# Side-chain edits in a minibinder against CheD

The target was the probable chemoreceptor glutamine deamidase CheD from an Armatimonadota bacterium.

Target sequence: MCRNELNLQREDQALDDGIARMGEVVFSNQSMPVLRALGLGSCIGLCVLDPVLKLGCIAHIMLPESRSSKASTAPAKFADTTVEYIANEMRAKGAVKSRLRSAIVGGAQLFSFGEANERLDVGRRNAEVVKRMLKKAGIKLVAEDIGGSKGRTVILNTITGEVLVKQAGTQEYCLAKLS

Starting binder sequence: MSRAEKKEVLLQELLMGYQYVYALKEYTDDPKKKKKYKRLEKKLYRLIRKVKSKNLSIEELEEVEKEMYEIMKEAKQ

A model of the two together, with the target as the first chain:
């Protein structure tokens, strides 16, 4: 038991707490079936699930497309590369691409007062690129909660397939059941 | 608004502000603006960590909120 407790402490410190932070992709496992992405402003929380395997992930996608950025960035930094990364990782974990279901949440623009510049509307651009890449990958987009001016938290329960969304100061609602 | 609710709302706003400044930093071609955005990004990151890792009083949360407002005002200049 003591060795197991030390391993559990190191696993807790080394493993994600089920929260996909900015630029991260977090995958579920038997001990971590519920995933979250918090504080989605212009970022997109992309949920992907194989409902047969009960295997899923959340990506916290930050920017629509890569530029002359260095290659050592986090796997969800750019929307134009994240979907392919997820598809490859899900396949490597035994998922079947034709079974994959997705939902996206976020793409808000908190500080859009007075802005008409589409280049500065990163949230809209993020959502557009993610949708395009999902279609290219053949991954069905079941639902979305995109835009507006309020931050959101998304929760993916990989056992039930439920995608829950919460805006600060409100109750959660179920956006979709990925099945 | 309870302390827990104020913390939750403030953390959401800090994360959204961070994402805004991060995008400005990544997409600007002006080296002076890029330097400014890097500095503001670091300030927002520190505030996020402070709110997440500490048991702040309502007064301390209000101080963080005020600092966030000043950072965002500077980012828009």
């Amino acid at each position: 038991m003591c060795r197991n407790e030390l391993n559990l402490q190191r696993e807790d410190q080394a493993l994600d707490d089920g929260i996909a932070r900015m630029g991260e992709v977090v995958f579920s496992n038997q001990s971590m079936p519920v995933l979250r992405a918090l504080g989605l402003g212009s970022c997109i929380g992309l949920c992907v699930l194989d409902p047969v395997l009960k295997l899923g992930c959340i990506a916290h996608i930050m920017l629509p497309e890569s530029r002359s950025s260095k290659a050592s960035t986090a796997p969800a930094k750019f929307a134009d590369t994240t979907v392919e990364y997820i598809a490859n990782e899900m396949r490597a974990k035994g998922a079947v691409k034709s079974r994959l279901r997705s939902a996206i949440v976020g793409g808000a623009q908190l500080f859009s007062f007075g802005e008409a510049n589409e280049r500065l509307d990163v949230g809209r651009r993020n959502a557009e690129v993610v949708k395009r890449m999902l279609k290219k990958a053949g991954i069905k987009l079941v639902a979305e909660d995109i835009g507006g001016s309020k931050g959101r938290t998304v929760i993916l329960n990989t056992i039930t397939g439920e995608v829950l969304v919460k805006q600060a100061g409100t109750q959660e609602y179920c956006l979709a059941k990925l099945s | 608004m309870s302390r827990a609710e104020k913390k939750e709302v403030l953390l959401q706003e800090l994360l959204m502000g961070y994402q805004y400044v991060y995008a400005l930093k990544e997409y600007t071609d002006d080296p002076k603006k890029k330097k400014k955005y890097k500095r503001l990004e670091k300030k927002l990151y520190r505030l996020i960590r402070k709110v997440k890792s500490k048991n702040l009083s309502i007064e301390e949360l209000e101080e963080v909120e005020k600092e966030m407002y000043e950072i965002m005002k500077e980012a828009k200049q």

All structures and binding outcomes described here were predicted by computation, not measured.

(1) Leu15→Asp, in the binder's first helix, was predicted to destabilize the complex relative to the starting design, which remained the template. Both side chains lay against target Gly39, but neighboring contacts shifted: binder Gln12, for instance, traded its hydrogen bond to the Gly39 backbone for one to the backbone of target Ala168. The new carboxylate found no polar partner and may have disturbed this particular arrangement.

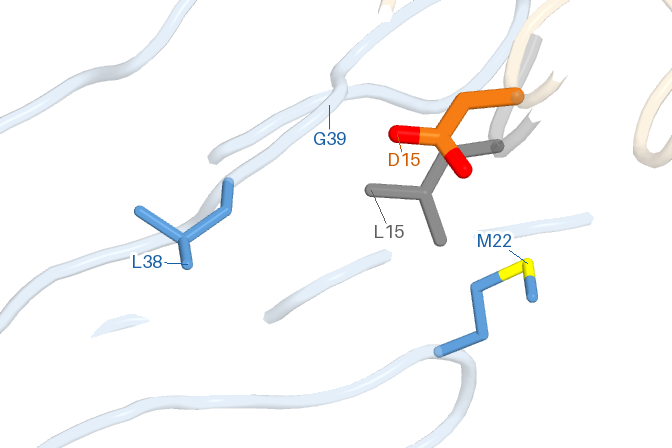
Leu15→Asp beside target Met22, Leu38 and Gly39, with the old side chain in gray, the new one in orange and target residues in blue. Dashes in these pictures mark polar contacts in a single prediction; a bond that most other predictions lack is treated as absent in the text.

(2) Tyr22→Lys, also in the first helix, gave a large predicted loss and was dropped. The tyrosine had rested against target Met62, Leu63 and Lys77 and hydrogen-bonded to that lysine. The mutant could not be placed reliably on the target, plausibly because it removed a broad ring from the nonpolar patch and brought a positive charge near Lys77.

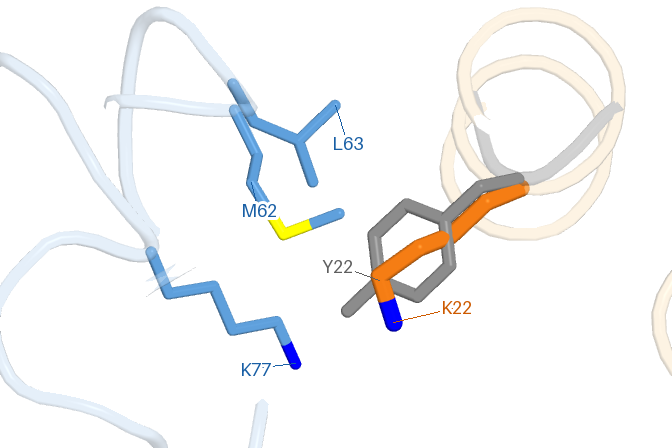
Tyr22→Lys, overlaid on the template's pose, with target Met62, Leu63 and Lys77.

(3) The Gln19→Tyr mutant underperformed badly in silico, and the template was retained. From the middle of the first helix, Gln19 had touched target Met22 and Cys43 and hydrogen-bonded to the backbone of Gly39, Gly41, Ser42 and Cys43. No dependable binding geometry emerged with tyrosine. A glutamine amide both donates and accepts hydrogen bonds in a compact space, a fit to this loop that a bulky phenol probably could not reproduce.

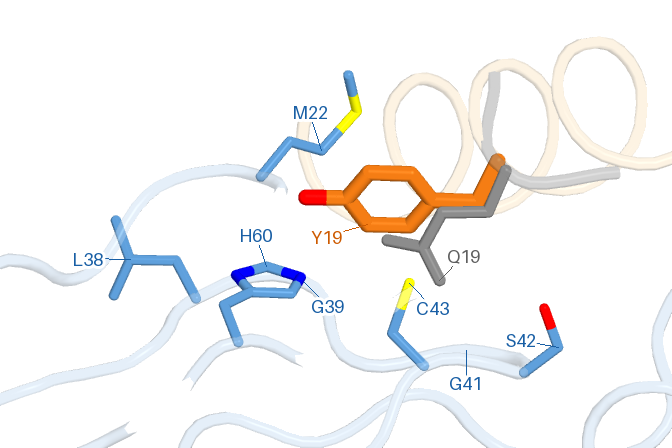
Gln19→Tyr with target Met22, His60 and the segment from Leu38 to Cys43.

(4) Glu5→Lys, Val9→Ile and Gln12→Met, made together early in the first helix, were predicted to stabilize the complex, and this mutant became the template. Lys5 reached target Gly169, whereas the glutamate had held no lasting contact, and Ile9 settled against Ala168, which valine had only grazed. Met12 gave up the glutamine's hydrogen bonds to Gly39 and Thr153 and lay across Gly39, Gly151, Arg152 and Ala168. Fuller packing over these mostly small target residues may have outweighed the lost bonds, although no single edit could be credited.

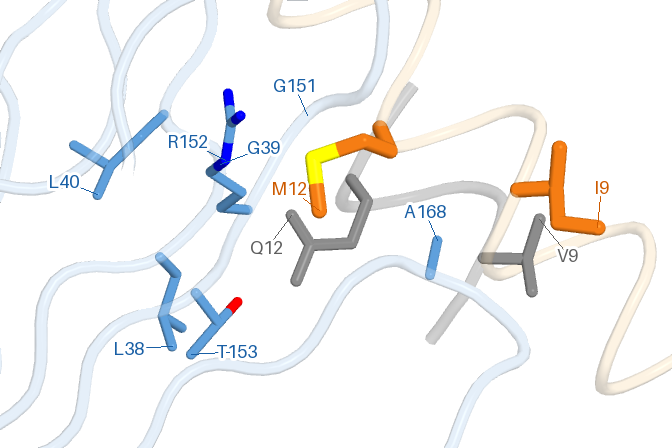
Gln12→Met and Val9→Ile, with target residues including Gly39, Gly151, Arg152, Thr153 and Ala168.

(5) Glu13→Asn brought a predicted gain and was carried forward. This first-helix position lay at the margin of the interface, where glutamate had brushed target Leu110 and asparagine brushed Phe113. Removing a charge beside nonpolar residues may have been favorable, but such faint contacts did not establish the cause.

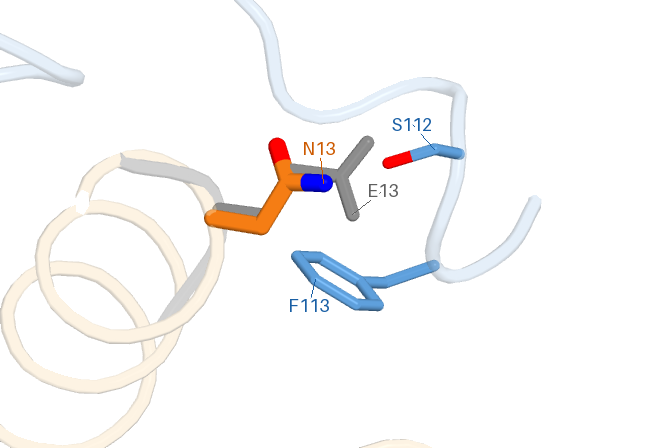
Glu13→Asn near target Ser112 and Phe113.

(6) Ala23→Asp was expected to hurt severely and was not kept. The alanine, on the first helix, had sat just within reach of target Leu63, Leu120 and Val122, and the mutant yielded no trustworthy model of the complex. A carboxylate in this hydrophobic recess would probably have shed water without gaining a compensating partner.

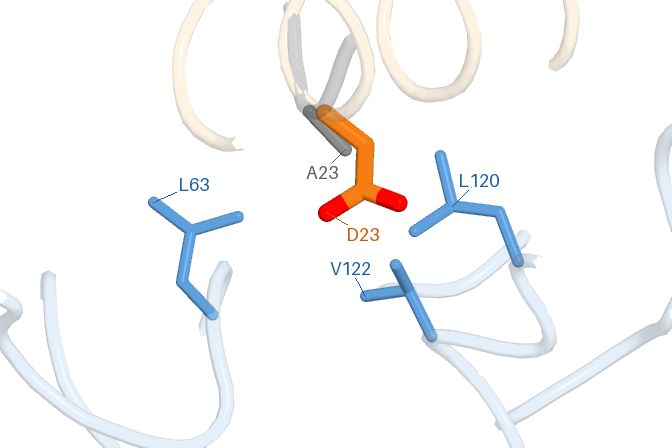
Ala23→Asp, superimposed on the template's pose, among target Leu63, Leu120 and Val122.

(7) Lys54→Gln left predicted stability essentially unchanged, so the template stood. Neither residue, in this loop of the binder, made sustained contact with the target, which was consistent with the charge mattering little there.

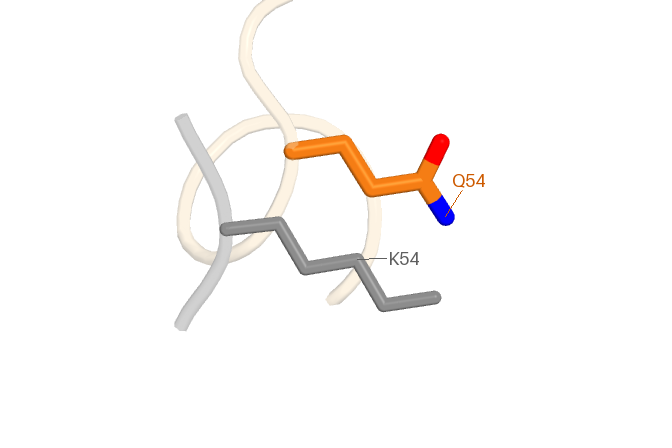
Lys54→Gln, with no target residue near enough to be drawn.

(8) Tyr22→Ser and Glu26→Phe in the first helix, combined with Met68→Ala in the third, were predicted to destabilize the complex greatly and were discarded. Ser22 retained none of the tyrosine's contacts, and Ala68 no longer reached target Phe113. Phe26 lay against target Leu63, Arg67 and Phe78 but forfeited the glutamate's salt bridge to Lys77. The new aromatic packing apparently could not offset losing both polar links to Lys77 along with nonpolar surface, though the share of each edit was unresolved.

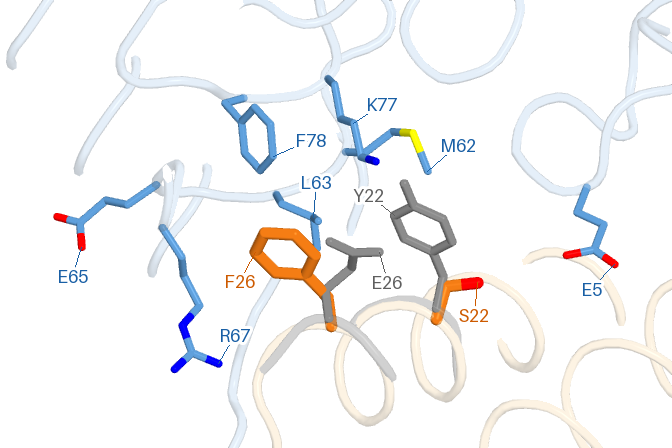
Glu26→Phe and Tyr22→Ser, with target residues including Met62, Leu63, Arg67, Lys77 and Phe78.

(9) A mutant carrying Met12→Leu, Gln19→Tyr and Glu26→Gln showed a large predicted loss and was set aside. Its position on the target was too uncertain for contacts to be assigned. The edits altered the packing near target Gly151, removed the amide that bound the Gly39–Cys43 backbone and neutralized the binder's partner for Lys77. Because Gln19→Tyr had been so damaging alone, it could have accounted for the result, leaving the other two edits unjudged.

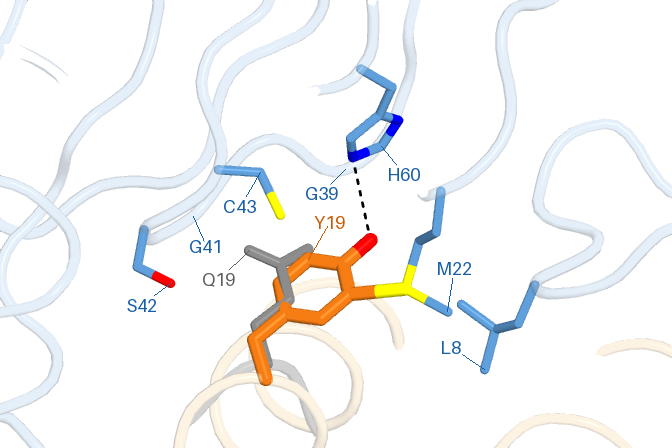
Gln19→Tyr with target residues including Met22, Gly39, Gly41, Ser42, Cys43 and His60.

(10) Leu15→Asp, applied to the current template, was about neutral in silico and was not adopted. Here the leucine only skimmed target Leu8, Gln9, Met22 and Gly39, while aspartate lay against Gly39. The same edit had been a predicted loss in the starting design, so its cost appeared to depend on context. One possibility was that Met12, unlike Gln12, had no side-chain hydrogen bond to be disturbed.

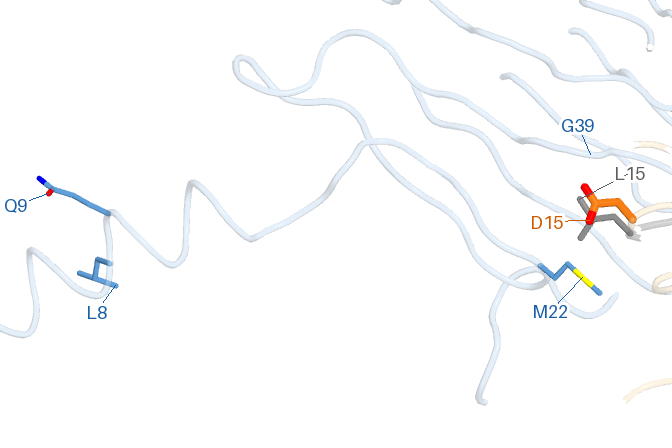
Leu15→Asp beside target Leu8, Gln9, Met22 and Gly39.

(11) Ile9→Tyr, Tyr18→Phe and Met68→Phe were together expected neither to help nor to hurt, and the template was unchanged. In the first helix, Tyr9 covered target Ala168 as well as Gly169, and Phe18 kept the tyrosine's contacts with Leu8 and Met22. In the third, Phe68 met target Phe113 as methionine had. Similar nonpolar contacts seemed to serve equally well, and the Tyr18 hydroxyl looked dispensable, although opposing effects could have canceled.

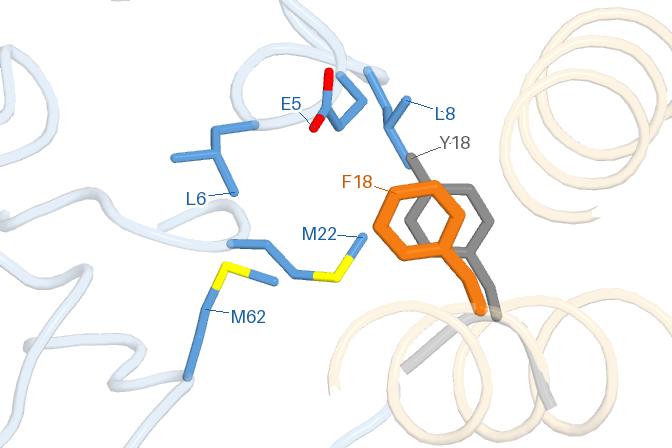
Tyr18→Phe with target Glu5, Leu6, Leu8, Met22 and Met62.

(12) The Tyr20→Ala mutant outperformed the template in silico and replaced it. This first-helix tyrosine had made only glancing contact with target Leu110, and alanine made no persistent contact. Elsewhere, binder Met16 gained target Ala108, Met68 switched from Phe113 to Phe111, and Tyr69 also met Phe111, while binder Tyr22 and Tyr45 lost touch with target Leu6 and Leu8, respectively. Removing a bulky, little-used ring may have let the target's Phe111 loop settle against the third helix.

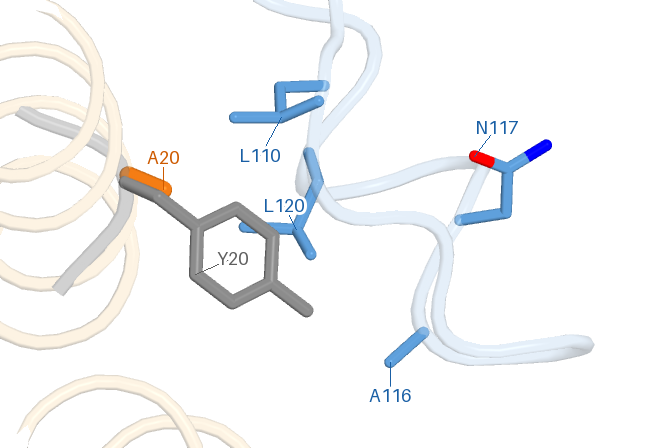
Tyr20→Ala near target Leu110, Ala116, Asn117 and Leu120.

(13) Lys76→Arg, near the end of the third helix, made no appreciable predicted difference and was not retained. Arginine preserved the contact with target Phe113 and added a hydrogen bond to the Ser112 backbone. At the rim of the interface, such a bond may have been worth little more than the bond to water that it replaced.

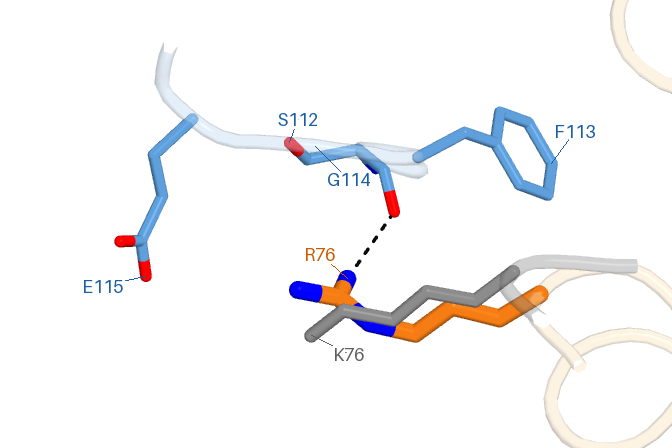
Lys76→Arg beside target Ser112, Phe113, Gly114 and Glu115.

(14) Gln19→Asn was predicted to destabilize the complex sharply, and glutamine was kept. Asparagine hydrogen-bonded to target Ser42 and the Met62 backbone, but lost the glutamine's backbone bonds along Gly39–Cys43 and its packing with Met22 and Cys43. The same amide on a side chain one methylene shorter apparently could not reach far enough. Taken with the tyrosine mutant, this suggested that the site selected for both length and shape.

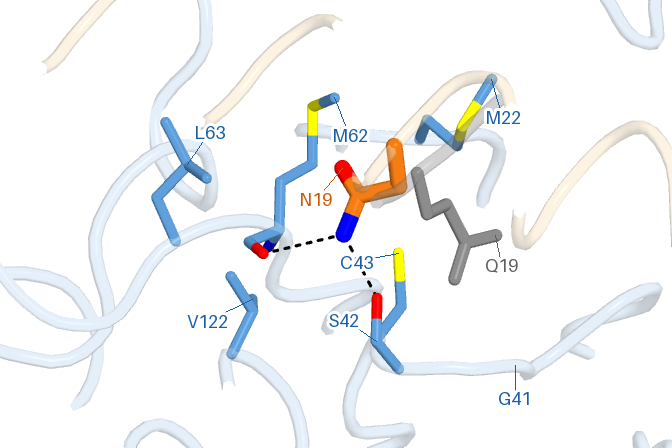
Gln19→Asn with target Met22, Gly41, Ser42, Cys43, Met62, Leu63 and Val122.

(15) Gly17→Ala performed on a par with the template in silico and was not carried forward. The added methyl group turned a marginal approach to target Phe111 into a packing contact. Alanine also generally suits a helix better than glycine, but neither feature produced a discernible predicted gain.

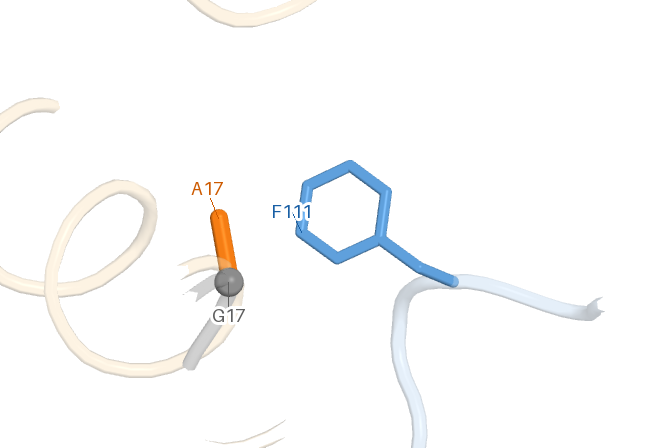
Gly17→Ala next to target Phe111.

The best design overall was mutant 12, which carried Glu5→Lys, Val9→Ile, Gln12→Met, Glu13→Asn and Tyr20→Ala. It far outperformed the starting design in silico, and its interface was modelled with confidence.

Final binder sequence: MSRAKKKEILLMNLLMGYQAVYALKEYTDDPKKKKKYKRLEKKLYRLIRKVKSKNLSIEELEEVEKEMYEIMKEAKQ

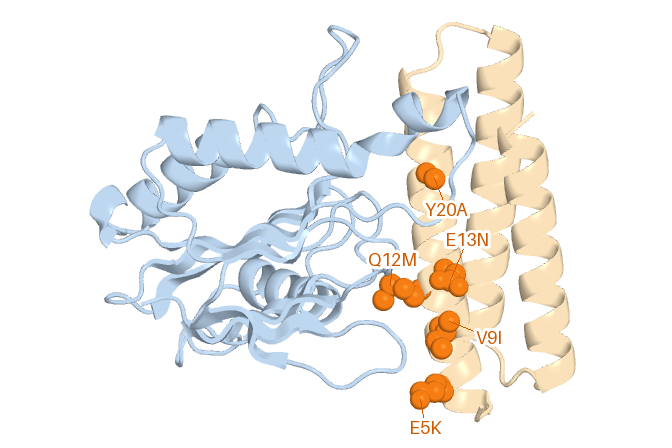
The final complex, with the target in pale blue, the binder in pale orange and side chains that differed from the start as orange spheres.

The predictions favored a binder whose first helix presented glutamine at position 19 to the target's Gly39–Cys43 backbone, tyrosine at 22 to Met62, Leu63 and Lys77, and a small, uncharged residue at 23 to Val122. Glu26 also paired with target Lys77, though it was never edited alone. Toward the start of the helix, Lys5, Ile9 and Met12 were favored as a group over the target surface around Gly151, Ala168 and Gly169, as were neutral Asn13 and small Ala20 near Leu110.

Other modelled contacts were not tested by substitution: binder Glu8 formed a salt bridge with target Lys166, Met16 packed among Gly41, Leu110 and Gly151, and Leu24 and Tyr27 met Leu120 and Leu63, respectively. The third helix offered Met68, Tyr69, Met72 and Lys76 to the target's Phe111 and Phe113.

The predictions argued most strongly against shortening Gln19 or making it aromatic, replacing the Tyr22 ring with lysine, and placing a negative charge at position 23. Aspartate at 15 was neutral at best, and extra contacts at positions 17 and 76 brought no predicted benefit.